The target is phosphoribosyl-AMP cyclohydrolase from Neisseria meningitidis: MDKNLLEAVKFDEKGLVCAIAQDAETKRVLMVAWMNAEALQKTVETGFAHYYSRSRQKQWMKGEESGHTQKVRELRLDCDGDAIVMLIAQNGGIACHTGRESCFYKVWRGSAWETADAVLKDEKEIYGSTH

The starting design is a 63-residue minibinder: GSESFEDWLDPEMMNDPDIVPVPGAELSDDEIKLLARAMKESPDGKRARRVAAALIKKAAEKS

Structure prediction before any mutation:
């Protein structure tokens, strides 16, 4: 378990945190669900969104069976620590629109949560290079 | 990527009250926080579904 990842998150009394999936390119919200600590850890480890279902009492990976997986480009935690937003790349490309002015989120940078500043980065200029 | 929202859904999502599908709405960070709050306040997902529907309708009405 990554202590830095988990310690910042305020899981509720059932060990869950609200998780929102948002398309990284279009910014369209795709779904809202729950994560437990294991789901969050697996999401970071695999790069694909994992959730927890209370009704099924089971952690699950979105799209594992159907193929409609959610590749996580950016993992955000709100400043209160009680909601996660995942920016999802649906087609495997990189489309990042993270430079919001009213950003009160922490962003997971691989080893630590960092506060997203109001400083705007034009990710289009940086991202415009062909991959 | 929002052309066929139902094609995107896993079958398990259709029957799980803990999962709130949001059909392709562009929401601000503040609106996302409202949705997260609604989910916390009503863990059965009913408030989150109502908030999502209202936000989707509002987004469709913006000029």
């Amino acid at each position: 378990m990554d202590k830095n990842l988990l310690e910042a998150v305020k899981f509720d009394e059932k060990g869950l945190v609200c998780a929102i999936a948002q398309d990284a390119e279009t910014k369209r919200v795709l779904m809202v669900a729950w994560m437990n600590a294991e789901a969050l850890q697996k999401t970071v480890e695999t790069g694909f969104a994992h959730y927890y279902s209370r009704s099924r009492q089971k952690q699950w990976m979105k799209g594992e069976e159907s193929g409609h997986t959610q590749k996580v480009r950016e993992l955000r935690l709100d400043c209160d620590g009680d909601a996660i937003v995942m920016l999802i790349a649906q087609n495997g490309g990189i489309a990042c629109h993270t430079g919001r002015e009213s950003c009160f989120y922490k962003v997971w940078r691989g080893s630590a949560w960092e506060t997203a500043d109001a400083v705007l980065k034009d990710e289009k200029e940086i991202y415009g290079s062909t991959h | 990527g929002s052309e066929s929202f139902e094609d995107w859904l896993d079958p398990e999502m259709m029957n799980d009250p803990d999962i709130v599908p949001v059909p392709g709405a562009e929401l601000s960070d503040d609106e996302i926080k409202l949705l997260a709050r609604a989910m916390k306040e009503s863990p059965d997902g009913k408030r989150a579904r109502r908030v999502a529907a209202a936000l989707i309708k509002k987004a469709a009405e913006k000029s």

The site consists of target strands and nearby loops. A binder loop, positions 20 to 25, pairs backbone to backbone with target V29, L30 and V32. The binder's third helix covers a largely hydrophobic patch including target C18, I20, V32 and W34, while its first two helices lie near target W60, K62 and H68.

The structures and binding outcomes here are all computed, with no measurement behind them. Each step makes substitutions in the template, the best binder so far.

## Step 1: Positions 5 and 34

We begin with F to Y at position 5 and L to E at position 34. F5 grazes target L30, and L34 has no lasting contact.

The variant is predicted to bind about as strongly as the template, which stays. Neither new side chain engages the target steadily, which probably explains the tie.

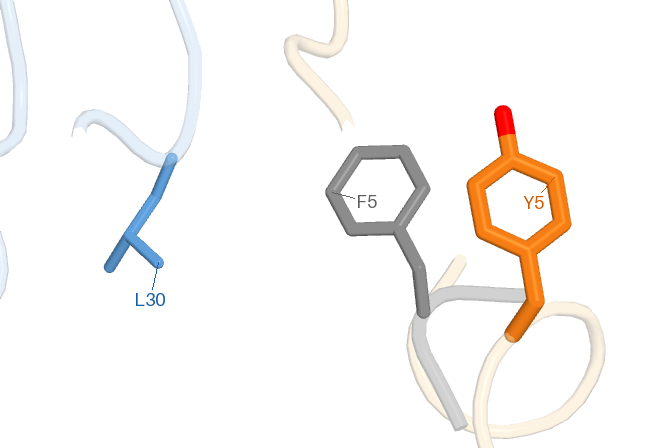
F to Y at position 5 near target L30, with the old side chain gray, the new one orange and the target blue. Each close-up shows one of several predicted models, with close polar atoms joined by dashes; the discussion ignores those that don't recur across predictions.

## Step 2: Positions 10, 25 and 36

This step combines D to M at position 10, A to E at position 25 and A to L at position 36. D10 forms a salt bridge with target K62 and hydrogen bonds with target G63 and S66. A25 pairs with the backbone of target V29, and A36 skims the hydrophobic patch.

Against the template, the variant likely loses on predicted binding and is dropped. M10 trades its polar contacts for packing against target S66, E25 keeps the backbone bond, and L36 meets target I20 and A83. Any of the three could be responsible.

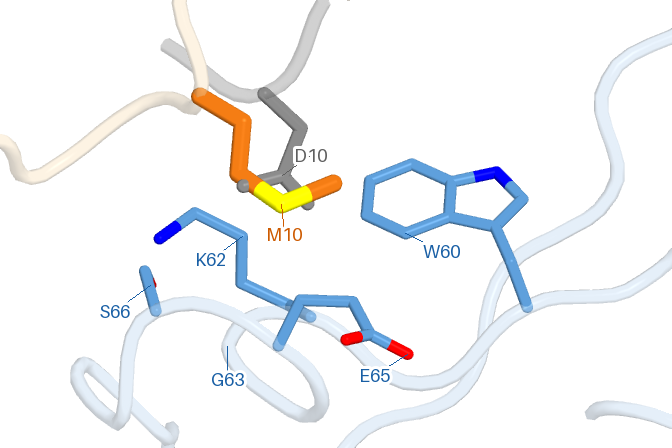
D to M at position 10, with target W60, K62, G63, E65 and S66.

## Step 3: Positions 20 and 39

Next come V to W at position 20 and M to Y at position 39. V20 pairs with the backbone of target V32, and M39 rests on target C18, V32, A33 and W34.

The pair weakens modelled binding, so the template stands. Both residues keep the old contacts, W20 adds packing against target V32, and Y39 hydrogen bonds to target W34. The binder shifts, however, suggesting that the larger rings do not fit the original arrangement.

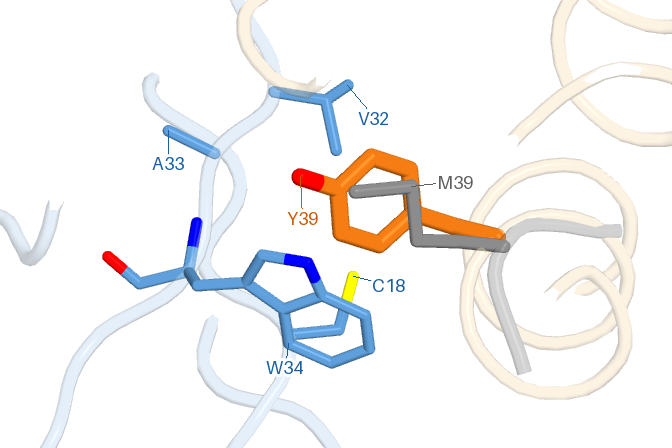
M to Y at position 39, with target C18, V32, A33 and W34, the old binder overlaid on the new pose.

## Step 4: Positions 7 and 13

Consider D to K at position 7 with M to E at position 13. The backbone of D7 bonds to target H68, and M13 lies against target M31, W60 and K62.

The prediction is enhanced binding, and the variant becomes the template. K7 keeps the backbone bond, while E13 forms a salt bridge with target K62. Pairing opposite charges is a plausible cause, though K7 may contribute.

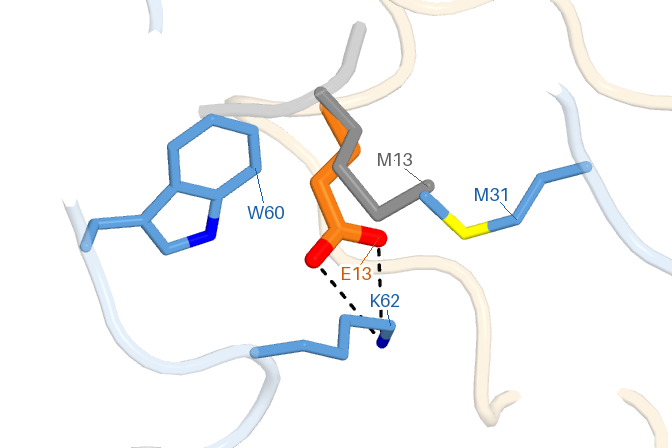
M to E at position 13, with target M31, W60 and K62.

## Step 5: Position 23

The only substitution is P to G at position 23. The proline sits in the pairing loop without a stable target contact.

The computed outcome is a gain, and G23 is carried forward. It makes a backbone hydrogen bond with target L30. Glycine has the amide hydrogen that proline lacks and far more freedom, and either may help the loop follow the target strand.

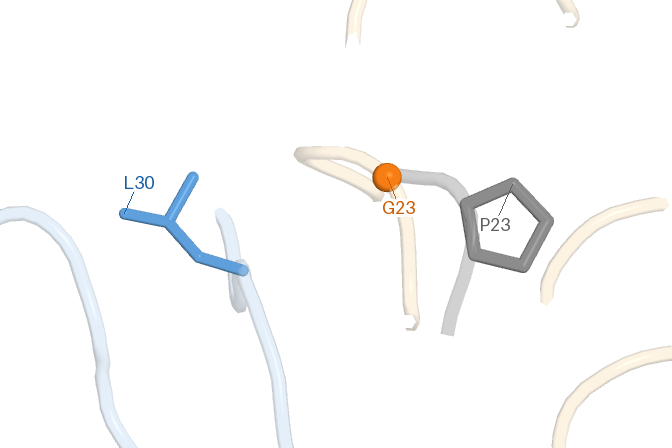
P to G at position 23, beside target L30.

## Step 6: Positions 7 and 13

Here K to D at position 7 and E to M at position 13 restore the starting residues. K7 bonds through its backbone to target H68, and E13 touches target W60 and bridges to target K62.

Predicted binding is weaker than in the template, which is kept. M13 packs against target M31, W60 and K62 but cannot form the salt bridge, and the backbone bonds from binder positions 7 and 23 disappear. This agrees with step 4, again without separating the two substitutions.

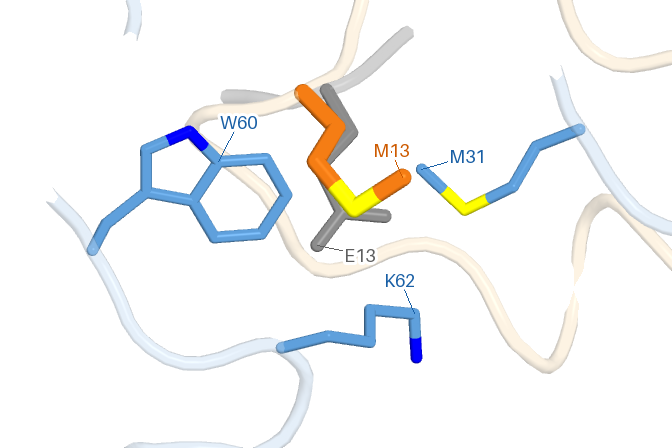
E to M at position 13, with target M31, W60 and K62, the old binder overlaid on the new pose.

## Step 7: Positions 4 and 8

Now take S to D at position 4 and W to F at position 8. S4 brushes target A95. W8 contacts target L30 and Q90, and its backbone bonds to target K62.

The pair likely ties on predicted binding and is not adopted. D4 only grazes target I94. F8 retains the backbone bond and sits against target H68 and Q90, so a smaller aromatic ring seems adequate.

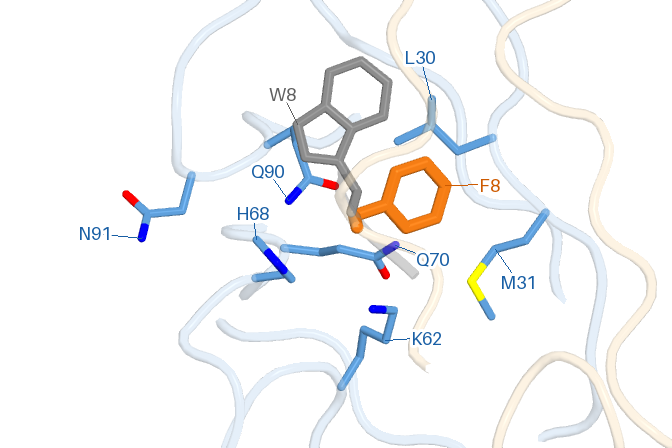
W to F at position 8, with target residues including L30, K62, H68 and Q90.

## Step 8: Position 5

F to Y at position 5 is tried alone. In this template, F5 has no steady partner on the target.

The substitution leaves modelled binding essentially unchanged, and F5 stays. Y5 just reaches target R28, apparently too lightly to matter.

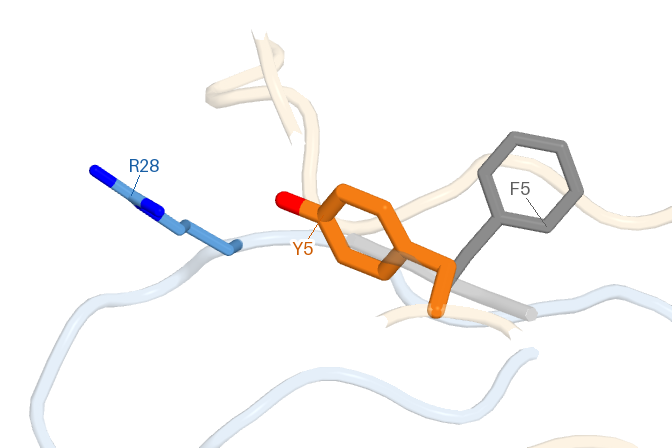
F to Y at position 5, near target R28.

## Step 9: Position 3

Consider E to D at position 3, a first-helix residue without a persistent target contact.

The prediction is little effect on binding, so the template remains. D3 also finds no partner, and shortening a free side chain while keeping its charge presumably changes little.

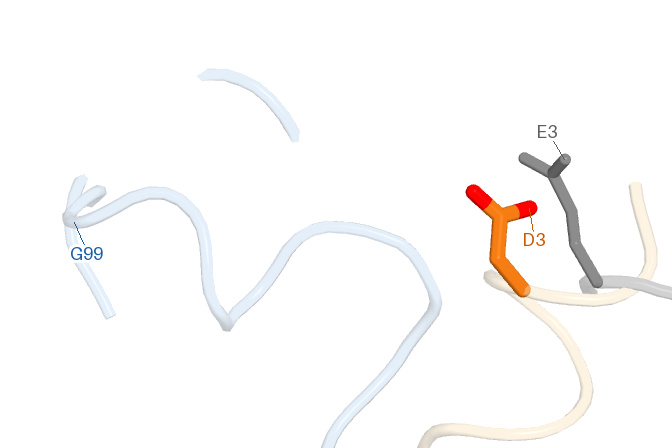
E to D at position 3, with target G99.

## Step 10: Positions 10 and 26

This step joins D to T at position 10 with E to K at position 26. D10 bridges to target K62 and hydrogen bonds to target S66 and H68, while E26 lies against target R28.

The computed outcome is a gain, and both substitutions enter the template. T10 merely brushes target S66, and K26 still lies against target R28. Binder I19 gains packing on target M31, but binder D16 loses its polar contacts. With so much lost, the contacts do not explain the result.

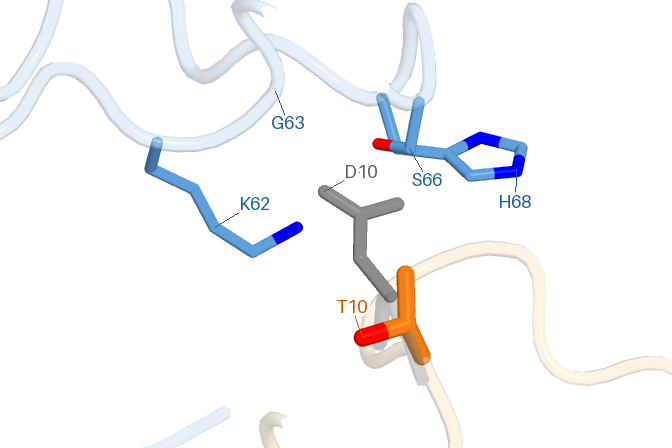
D to T at position 10, with target K62, G63, S66 and H68.

## Step 11: Positions 18, 23 and 32

The substitutions are D to L at position 18, G to I at position 23 and I to Y at position 32. D18 touches target W34 and holds target R54 by a salt bridge and a hydrogen bond. G23 pairs with target L30, and I32 covers target I20 and V29.

Predicted binding is far weaker than in the template, and the variant is discarded. It cannot be placed reliably on the target, so its contacts are unknown. A lost charge pair, a constrained loop and a crowded helix face are all possible causes.

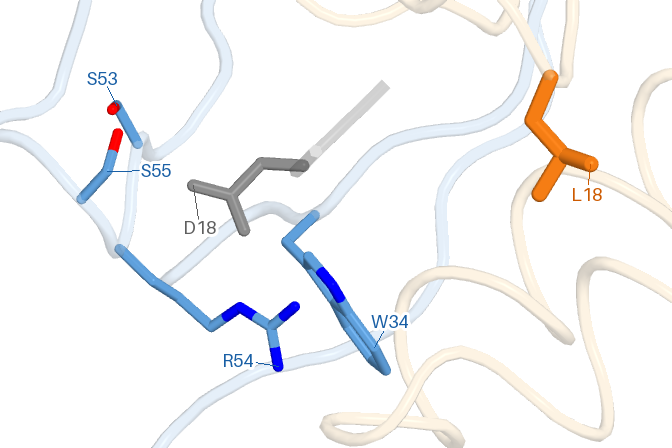
D to L at position 18, with target W34, S53, R54 and S55, the variant overlaid on the earlier pose.

## Step 12: Position 5

F to Y at position 5 is now made in the template carrying T10 and K26, where F5 still lacks a stable contact.

The variant likely ties on computed binding and is set aside. Y5 again only grazes target R28, and its hydroxyl seems to add nothing.

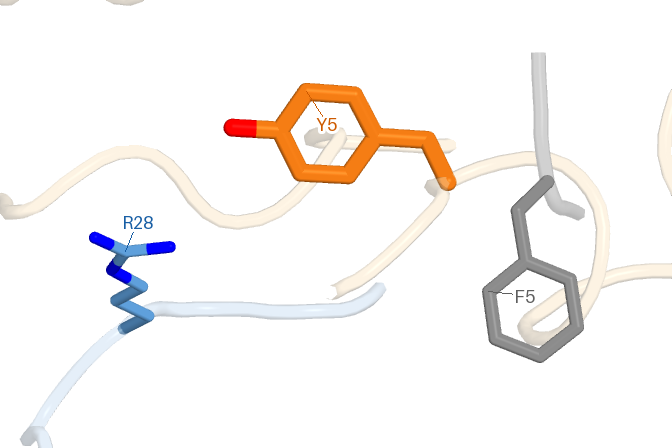
F to Y at position 5, near target R28, the old binder overlaid on the new pose.

## Step 13: Positions 7, 13 and 43

Next are K to H at position 7, E to Y at position 13 and P to S at position 43. The backbones of K7 and P43 bond to target H68 and R54 respectively. E13 contacts target W60 and bridges to target K62.

Together they greatly weaken predicted binding, and none is kept. S43 preserves its bond, but H7 and Y13 lose hold of the target, and binder W8 loses its bond to target K62. Loosening around that lysine is the likely cause.

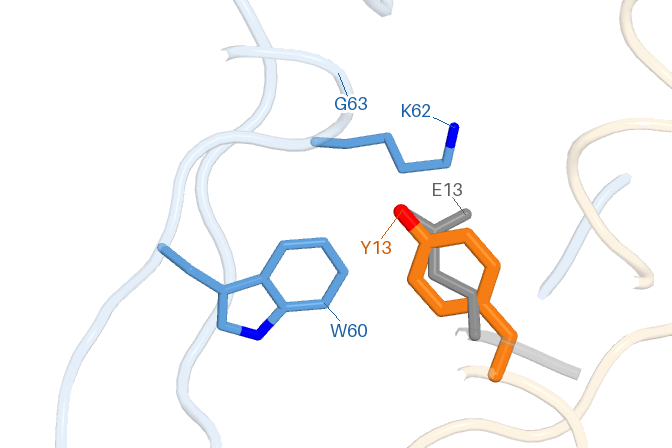
E to Y at position 13, with target W60, K62 and G63.

## Step 14: Positions 32 and 39

Take I to L at position 32 and M to I at position 39, both in the third helix. I32 covers target I20 and V29, and M39 covers target C18, V32, A33 and W34.

The prediction is reduced binding, so the template holds. Both new residues touch the same partners, leaving the loss unexplained by contacts. Side-chain shape may matter here as well as hydrophobicity.

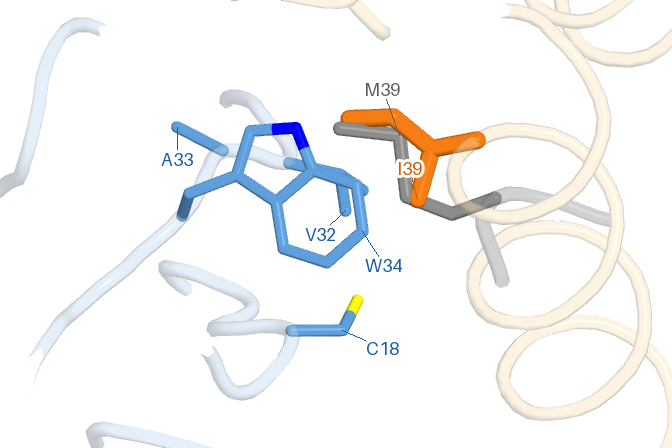
M to I at position 39, with target C18, V32, A33 and W34.

## Step 15: Positions 5 and 61

F to Y at position 5 comes with E to K at position 61, in the fourth helix. Neither old residue engages the target steadily.

The computed outcome is a wash, and neither is retained. Y5 and K61 also lack steady contacts, which may be why even a charge reversal is tolerated.

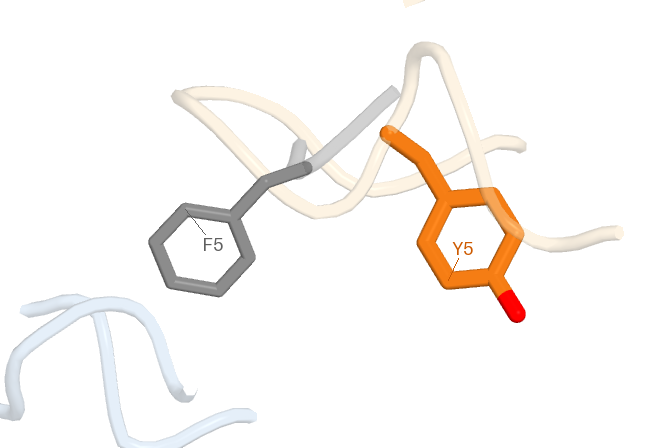
F to Y at position 5, the old binder overlaid on the new pose, with no target residue close enough to draw.

## Step 16: Position 32

The single substitution is I to K at position 32, where the isoleucine rests on target I20 and V29.

Modelled binding is about as strong as in the template, and I32 stays. K32 keeps both contacts and adds a hydrogen bond to target Q22. Its hydrocarbon stem probably stands in for isoleucine while the amine reaches a polar partner.

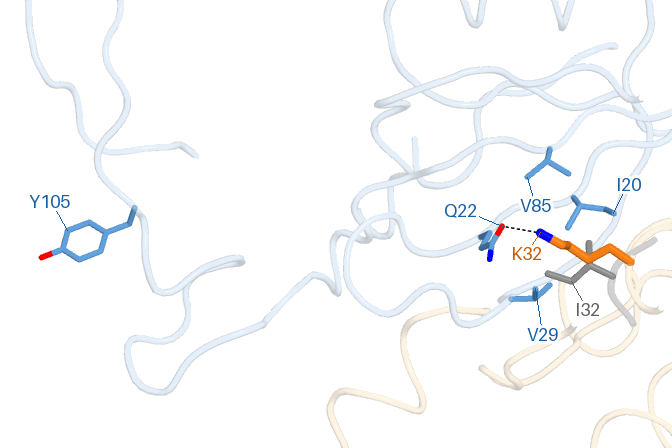
I to K at position 32, with target I20, Q22, V29, V85 and Y105.

## Step 17: Positions 2, 5 and 6

This step combines S to P at position 2, F to Y at position 5 and E to L at position 6. None of the old residues has a lasting target contact.

The variant likely wins on predicted binding and becomes the template. Y5 now hydrogen bonds to target D23 and T26 and packs against target D23, R28 and L30. P2 grazes target R28, and L6 remains free. Since tyrosine alone only ties, its new neighbours may help position it, though their separate effects are unknown.

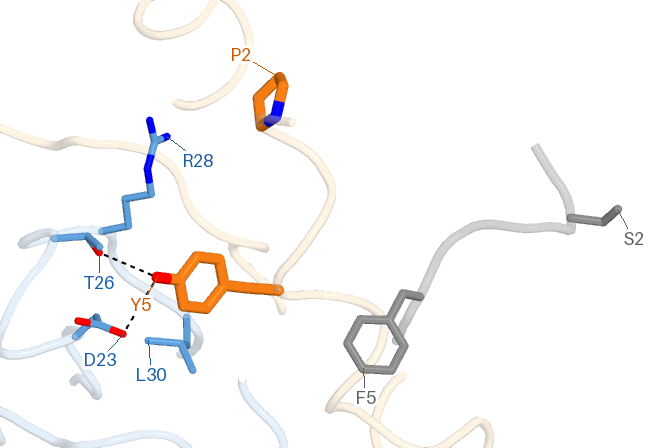
F to Y at position 5 and S to P at position 2, with target D23, T26, R28 and L30, the old binder overlaid on the new pose.

## Step 18: Position 22

Consider V to I at position 22. This valine lies against target V29 and M31 and pairs with the backbone of target L30.

The substitution leaves predicted binding about the same, and V22 stays. I22 keeps these contacts and also reaches target V32, so the extra carbon appears to fit without clear benefit.

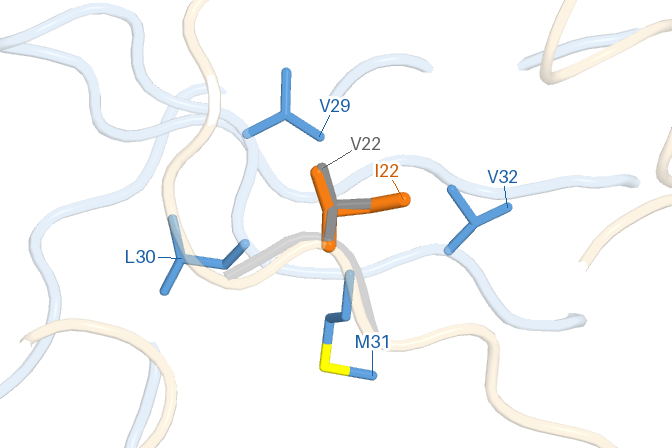
V to I at position 22, with target V29, L30, M31 and V32.

## The resulting design

The best design is the template from step 17, predicted to bind far better than the start: GPESYLKWLTPEEMNDPDIVPVGGAKLSDDEIKLLARAMKESPDGKRARRVAAALIKKAAEKS

Its substituted residues are P2, Y5, L6, K7, T10, E13, G23 and K26.

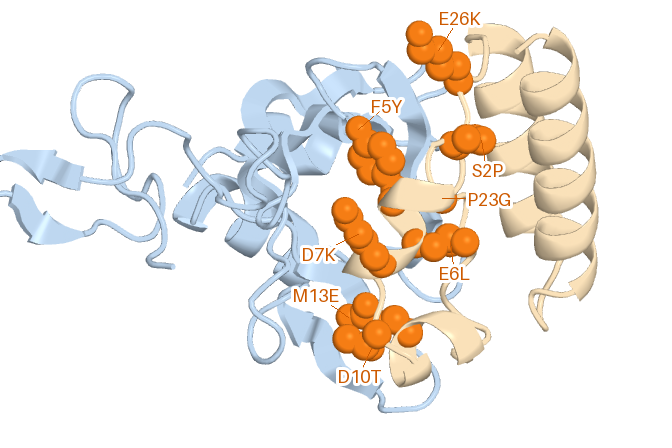
The whole final complex, with the target pale blue, the binder pale orange and side chains that differ from the start as orange spheres.

The predictions favor a binder loop at positions 20 to 25 that pairs with the target's strand backbone, with glycine at 23 and valine or isoleucine at 22. They also favor a design with acids facing the target's basic residues: binder E13, selected together with K7, meets target K62, and binder D18, never changed alone, meets target R54. Position 10 need not be acidic.

On the hydrophobic patch, the favored design keeps binder L35 and M39, while position 32 accepts isoleucine or lysine. In the first helix, either tryptophan or phenylalanine serves at 8, and tyrosine at 5 is favored in company with P2 and L6.

The changes to avoid come from combinations that lower predicted binding, so each is only a suspect. The main ones are replacing the acids at 13 and 18 with uncharged side chains, putting bulkier residues at 20, 23 or 32, and exchanging the flexible methionine at 39 for an aromatic or branched residue.